# Antibody Fv design against a Halobellus DUF7344 protein

Target, a DUF7344 domain-containing protein from Halobellus (possibly one domain of it): MVYSRNGADSSAERREDSEQLADDQLYQALASRTRRRLLFFLLDEKESTVETVATVLAGWNADETGSMSTAADRDKILLELSHNHLPRLEEAGLLSYDRQGGDLRIERLDPLLAALVSKSVDSERMPES

Starting Fv: VH: EVQLQQSGAELVRPGALVKLSCKASGFFFFINRIHWVKQRPEQGLELIGWIKFLDGETIYDPKFQDKASITADTSSNTAYLQLSSLTSEDTAVYYCARTGSGFLDYWGQGTTLTVSS VL: DIKMTQSPSSMSASLGESVTITCKASRDVYGALSWYQQKPWKSPKTLIYYYSNLADGVPSRFSGSGSGQDYSLTISSLESDDTATYYCLQSYGEPWTFGSGTKLELK

The predicted pose of the binder on its target:
Amino acid sequence: MVYSRNGADSSAERREDSEQLADDQLYQALASRTRRRLLFFLLDEKESTVETVATVLAGWNADETGSMSTAADRDKILLELSHNHLPRLEEAGLLSYDRQGGDLRIERLDPLLAALVSKSVDSERMPES
Amino acid sequence: EVQLQQSGAELVRPGALVKLSCKASGFFFFINRIHWVKQRPEQGLELIGWIKFLDGETIYDPKFQDKASITADTSSNTAYLQLSSLTSEDTAVYYCARTGSGFLDYWGQGTTLTVSS
Amino acid sequence: DIKMTQSPSSMSASLGESVTITCKASRDVYGALSWYQQKPWKSPKTLIYYYSNLADGVPSRFSGSGSGQDYSLTISSLESDDTATYYCLQSYGEPWTFGSGTKLELK
């Protein structure tokens, strides 16, 4: 089996397993609406804090329902980020998360991932009916 | 639906000050930025700068740093472009555009500014 | 500032032909490049984001490619409706910067 670094063979087929594994890791990272929204926000921000992200996500949820965001809403999201979403994203190599200070820094996403995240958020506006 | 509705055409004298508006609707504005873009007659597009609704942070192209002031009013979902010390070089169409995360995905209709003595 | 060199500045082509417009950045922009179409008296319209992804409603005869500093927009099977000015935009570095534009006329 030969990778496509100037290989003489059909290197596209040889790289298929690597691209599929990367696709599986990508899909797993993107399987959560919360993680897609988090990545969307951080694509332009680059750095933020867990508290800021929790506030933005709570506000985003409230905006969808025409309601007001509460401190309880934000606190629930903060816990979900800390215990679930941020560890998953960090393990996937998509961001670094300083648990002591709550600082977040996104790794620069490759263009395919950035396009998928952007498309995902744009598609949320489509009605389910 | 996403809409960016810009204020109407302006005819002003040299040395004056003008404030253009861009009202946003149909999206959660705290996750987006509003860019302002200048286009002189028969010329290309130039980015002036942007503002975040989240915290009011702005970035300007250095060419516009002494000319333009970008602000926002979150209670009305409106971004503003203020231009000062107007000259004939400021005669242009000014667009606002929403950032869709690394590109401009929705555009306002443009506001024509004419600076005439 | 990242300088965008767009070429050609203008071109004429016949219906049904293909044309290619290029943008060269003064440094790597890592695929953070988008393409816009502007018809006379109209606002720009987004065609392509992240160098190769078609925006919703854009016909598949538009395509984008490139990497690093060098990017291209190709329009195949030209139609009269494609008469417009085309711009690239890099969004890797602040300030974001447009290419100078390419005016395409059918004839």

The site is mostly helical. It includes a hydrophobic patch (target F40, F41, V56 and W60), the acidic D44 and E45, a loop bearing R108 and L109, and a helix running from P111 to R125. At the start, the heavy chain covers the patch and the acidic pair, while the light chain meets the loop and that helix.

All structures and binding effects described here are computed, not measured. Antibody residues are marked heavy or light and numbered sequentially along each chain. Each trial modifies the incumbent, the best design so far, and is compared with it.

## 1. Heavy I31L + light G31N

With heavy I31L + light G31N, predicted binding is much weaker. In the starting design, heavy I31 rests against target F40 and W60, and light G31 only grazes target P111. The variant cannot be placed reliably on the target, so its contacts are unknown. Leucine's different branching may fit the aromatic patch poorly, or asparagine may crowd a spot suited to glycine. Neither replacement is kept.

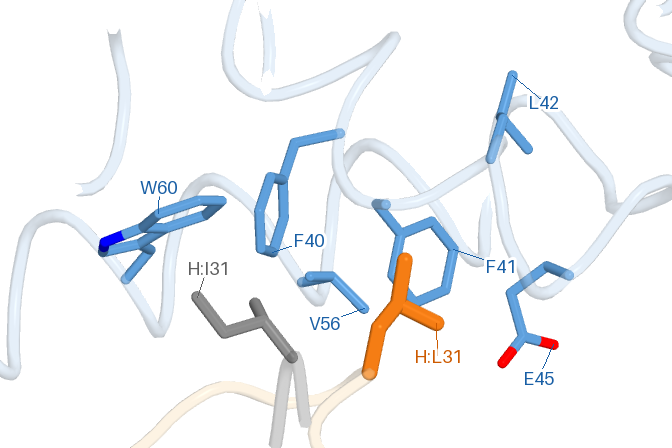
Heavy I31L, overlaid on the earlier pose near target F40, F41 and W60, with the old side chain gray, the new one orange and target residues blue. Here and below, any dashes link polar atoms that lie close in one sampled model; some don't hold up in repeat predictions, and the text doesn't count them.

## 2. Light A32Y

Light A32Y is predicted to stabilize the complex. The alanine, in CDR-L1, has no lasting contact with the target. Tyrosine lies against target R108 and hydrogen-bonds to the backbone of L109, a natural fit for a flat ring with a polar tip. Light Y92 also settles against target R108, and the heavy G26 backbone gains a hydrogen bond to target R125. The firmer hold on the loop probably explains the gain, and this design becomes the incumbent.

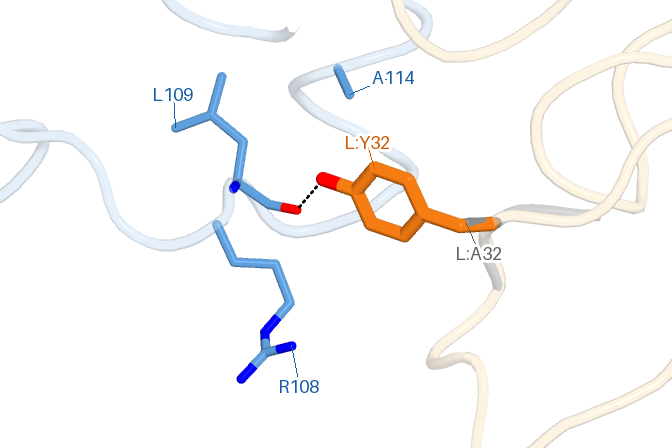
Light A32Y beside target R108, L109 and A114.

## 3. Light Y32S + Y92R

Light Y32S + Y92R gives a far poorer predicted binder. It removes two rings that contact target R108, along with the tyrosine's hydrogen bond to target L109, and no reliable binding arrangement emerges. Serine is probably too short to reach the loop, and arginine in CDR-L3 could repel target R108. Their separate effects are unknown, and both tyrosines stay.

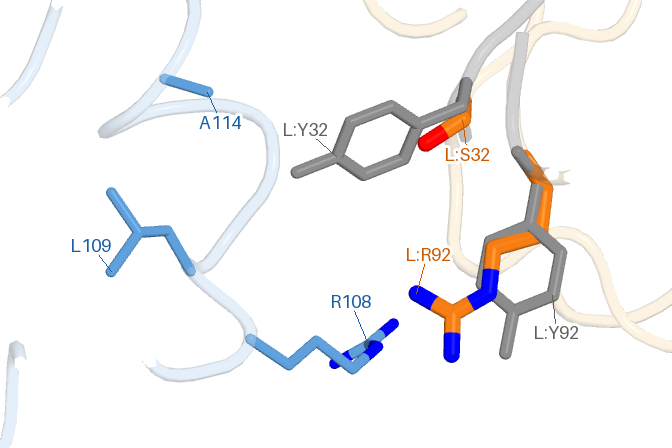
Light Y32S + Y92R with target R108, L109 and A114.

## 4. Heavy N32R

Predicted binding is stronger with heavy N32R. Asparagine at this CDR-H1 position only brushes target F40, whereas the longer arginine packs against it. CDR-H3 gains two hydrogen bonds, from the heavy G100 backbone to target S118 and from heavy S101 to the target F40 backbone. Heavy D105 replaces light D56 as the like charge near target D122. The benefit plausibly combines better packing with a better-seated CDR-H3, and the variant is the new incumbent.

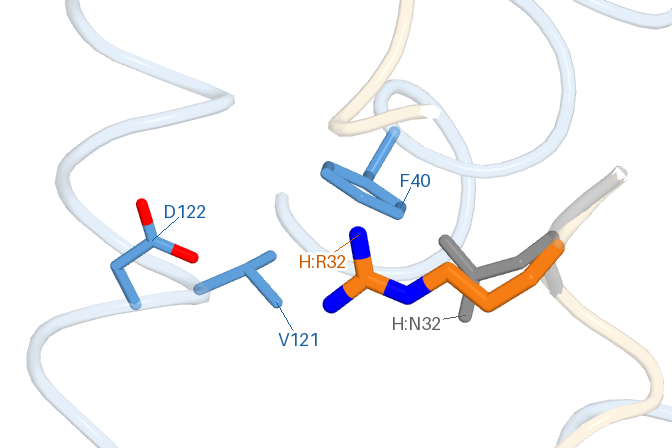
Heavy N32R near target F40, V121 and D122.

## 5. Heavy R32Q + light Y50F

Heavy R32Q + light Y50F is computed to be strongly unfavorable. Glutamine makes only marginal contact with target F40, and both newly gained CDR-H3 hydrogen bonds disappear. Light F50 keeps the tyrosine's contacts with target P111, A114 and A115, though light N53 leaves A115. Added heavy-chain packing on target F41 and V56 does not compensate. The pattern points toward loss of the arginine, but the missing hydroxyl may also matter. The incumbent stands.

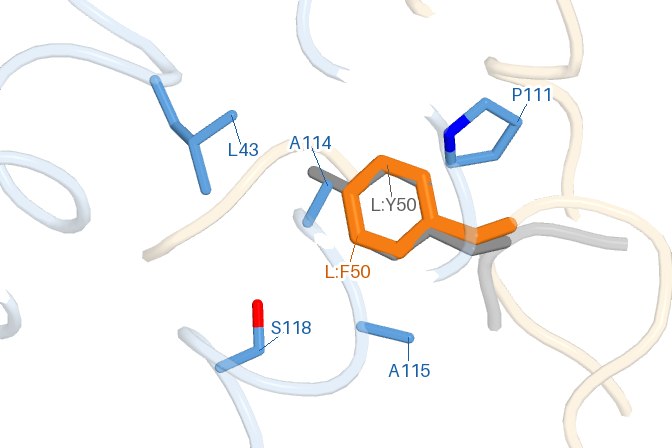
Light Y50F with target P111, A114, A115 and S118.

## 6. Heavy D105L

Heavy D105L is predicted to destabilize the complex greatly. Leucine removes a like-charge pairing with target D122 and hardly reaches that residue. Heavy F27 gains contact with target W60, while heavy I31 loses target F40. These changes do little to explain so large a penalty. The aspartate, which is retained, may support the shape of CDR-H3 from its base.

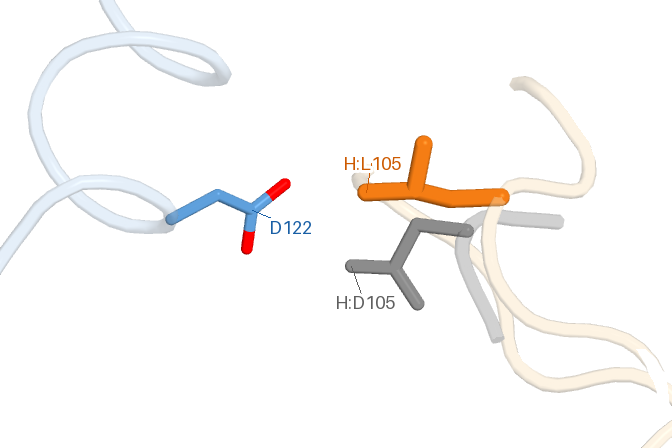
Heavy D105L next to target D122.

## 7. Light Y32W

Light Y32W makes a poorer predicted binder. Tryptophan still hydrogen-bonds to the target L109 backbone, but trades R108 for packing against L109, P111 and A114. Light Y50 gains a hydrogen bond to target S118. However, heavy G100 and S101 lose their hydrogen bonds, and heavy R33 no longer packs against target D44. The larger ring may disturb the seating of the heavy chain, and tyrosine stays.

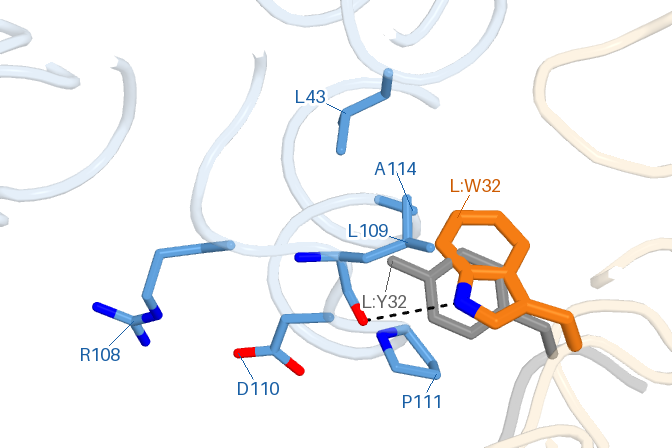
Light Y32W among target R108, L109, P111 and A114.

## 8. Heavy F103I

Heavy F103I leaves predicted binding essentially unchanged. Phenylalanine in CDR-H3 touches target S118, while isoleucine has no consistent partner. The heavy G100 and S101 hydrogen bonds vanish too, which suggests that their loss alone cannot account for the earlier setbacks. The incumbent keeps phenylalanine.

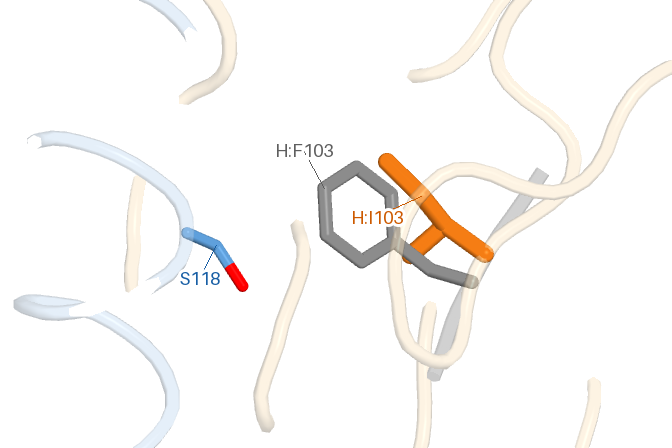
Heavy F103I beside target S118.

## 9. Heavy F27W

Heavy F27W is computed to be unfavorable. The CDR-H1 phenylalanine only skims target R125, whereas tryptophan packs against target W60, and heavy F30 reaches target V56. In exchange, heavy G100 loses its bond to target S118 and light Y92 leaves target R108. Extra bulk at this edge seems to cost fit elsewhere, and the replacement is dropped.

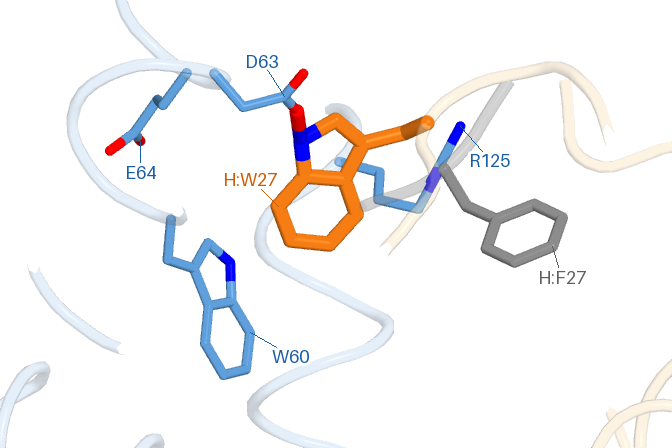
Heavy F27W near target W60, D63 and R125.

## 10. Heavy S101T + G102Y

Predicted binding is far weaker with heavy S101T + G102Y. Threonine keeps the serine's contact with target L43 but gives up F40, hydrogen-bonding to S118 instead. Tyrosine exchanges the glycine's backbone bond to target D44 for a bond to the L43 backbone and packing against L43 and K46. Heavy G100, light Y30 and light N53 all lose contacts. CDR-H3 may have too little room for these larger residues, and neither is adopted.

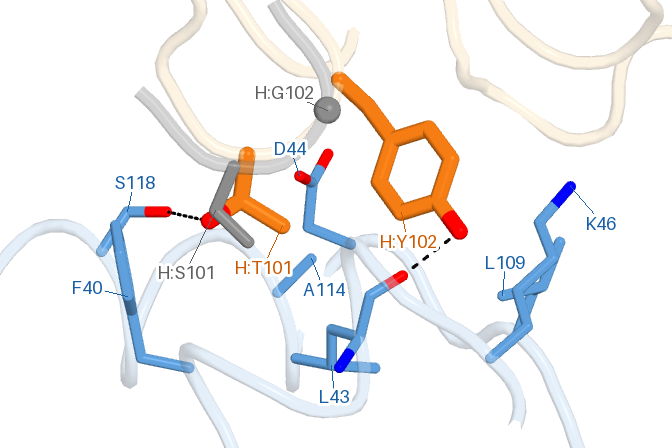
Heavy S101T + G102Y with target F40, L43, D44, K46 and S118.

## 11. Heavy F29V + S101G

Heavy F29V + S101G yields a better predicted binder. Neither residue at heavy 29 contacts the target steadily. Glycine at heavy 101 gives up the serine's contacts with target F40 and L43, but its backbone hydrogen-bonds to target S118. Heavy T99 now packs against target D44, and the like charge near target D122 is again light D56 rather than heavy D105. A smaller, more flexible CDR-H3 may sit closer, although an indirect effect of valine cannot be excluded. Both replacements enter the incumbent.

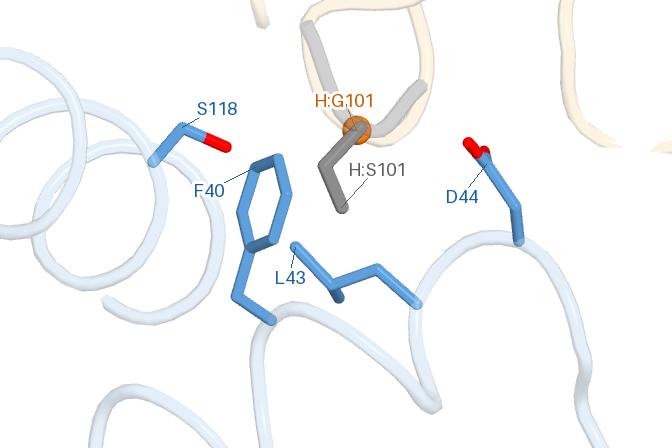
Heavy S101G with target F40, L43, D44 and S118.

## 12. Light Y50K

Light Y50K is predicted to destabilize the complex. Lysine at this CDR-L2 position keeps target P111 and A114 and hydrogen-bonds to the L109 backbone, but loses A115. The Fv shifts: heavy F28 leaves target G59, W60 and D63 for R125, and heavy F30 takes over G59 and W60. A flexible, charged side chain probably suits this nonpolar helix face less well than tyrosine, which stays.

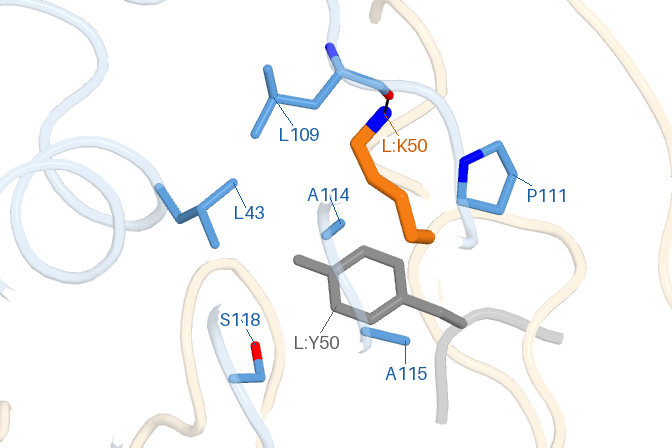
Light Y50K with target L109, P111, A114 and A115.

## 13. Heavy I31Y + light Y50W

With heavy I31Y + light Y50W, predicted binding is weaker. Heavy Y31 retains target W60 but loses F40, and light W50 keeps target P111 and A114 while swapping A115 for L43. The Fv moves, forming salt bridges from heavy R32 and R98 to target D122 and from heavy R33 to target E45. Meanwhile heavy L54 loses target F41, heavy G101 loses target S118, and light Y32 loses target R108. Either larger ring could drive the shift, and the new charge pairs apparently do not repay it. The incumbent is unchanged.

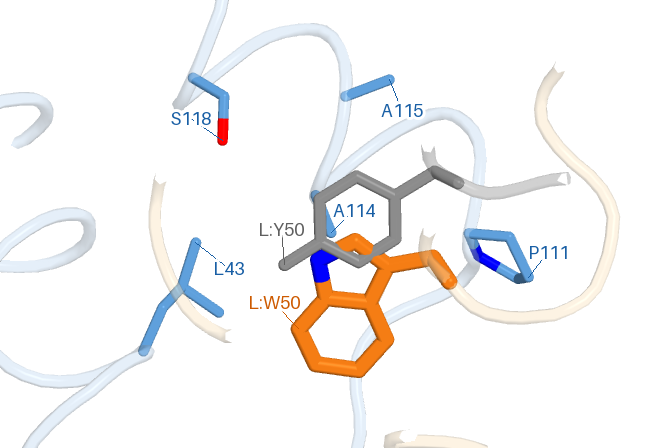
Light Y50W with target L43, P111, A114 and A115.

## 14. Light S91A

Light S91A is computed to be about neutral. Neither serine nor alanine at this CDR-L3 position holds a contact with the target, so the hydroxyl appears to matter little. Serine is kept.

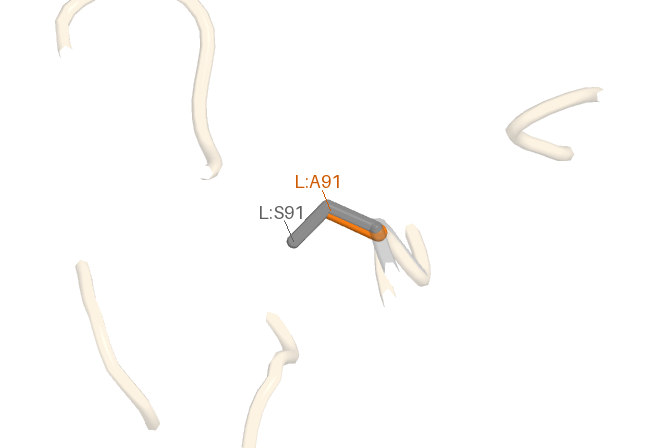
Light S91A, with no target residue close enough to be drawn.

## Final design and what the target favors

The best design comes from trial 11 and carries heavy F29V + N32R + S101G and light A32Y. Its predicted binding is much stronger than that of the starting Fv, and its interface is modelled with confidence.

Final Fv: VH: EVQLQQSGAELVRPGALVKLSCKASGFFVFIRRIHWVKQRPEQGLELIGWIKFLDGETIYDPKFQDKASITADTSSNTAYLQLSSLTSEDTAVYYCARTGGGFLDYWGQGTTLTVSS VL: DIKMTQSPSSMSASLGESVTITCKASRDVYGYLSWYQQKPWKSPKTLIYYYSNLADGVPSRFSGSGSGQDYSLTISSLESDDTATYYCLQSYGEPWTFGSGTKLELK

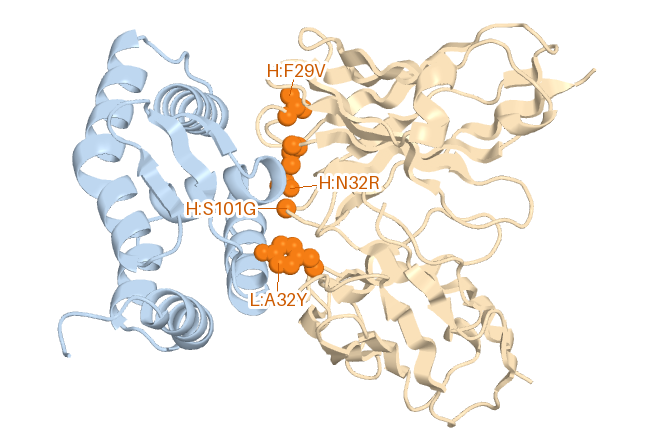
The final complex, with the target pale blue, the Fv pale orange and side chains that differ from the start as orange spheres.

On the target's hydrophobic patch, the predictions favor nonpolar side chains at heavy F28, I31 and L54, plus the long heavy R32 against target F40. At the acidic pair, heavy K52 forms a salt bridge with target E45, and heavy R33 and T99 meet target D44. Glycines at heavy 100 to 102 appear to suit CDR-H3, presenting backbone hydrogen bonds to target S118 and D44.

In the light chain, the predictions favor tyrosines. Light Y30, Y32 and Y92 gather around target R108, with light Y32 also bonding to the target L109 backbone. Light Y49, Y50 and Y51 cover target P111, A114 and A115, and light D56 pairs with target K119.

The predictions disfavor tryptophan at light 32 or heavy 27, lysine at light 50, and leucine in place of heavy D105, despite the charge clash it removes. Enlarging heavy 101 and 102 together also fares badly. At this site, a new contact or salt bridge often fails to help when it comes at the expense of the existing fit.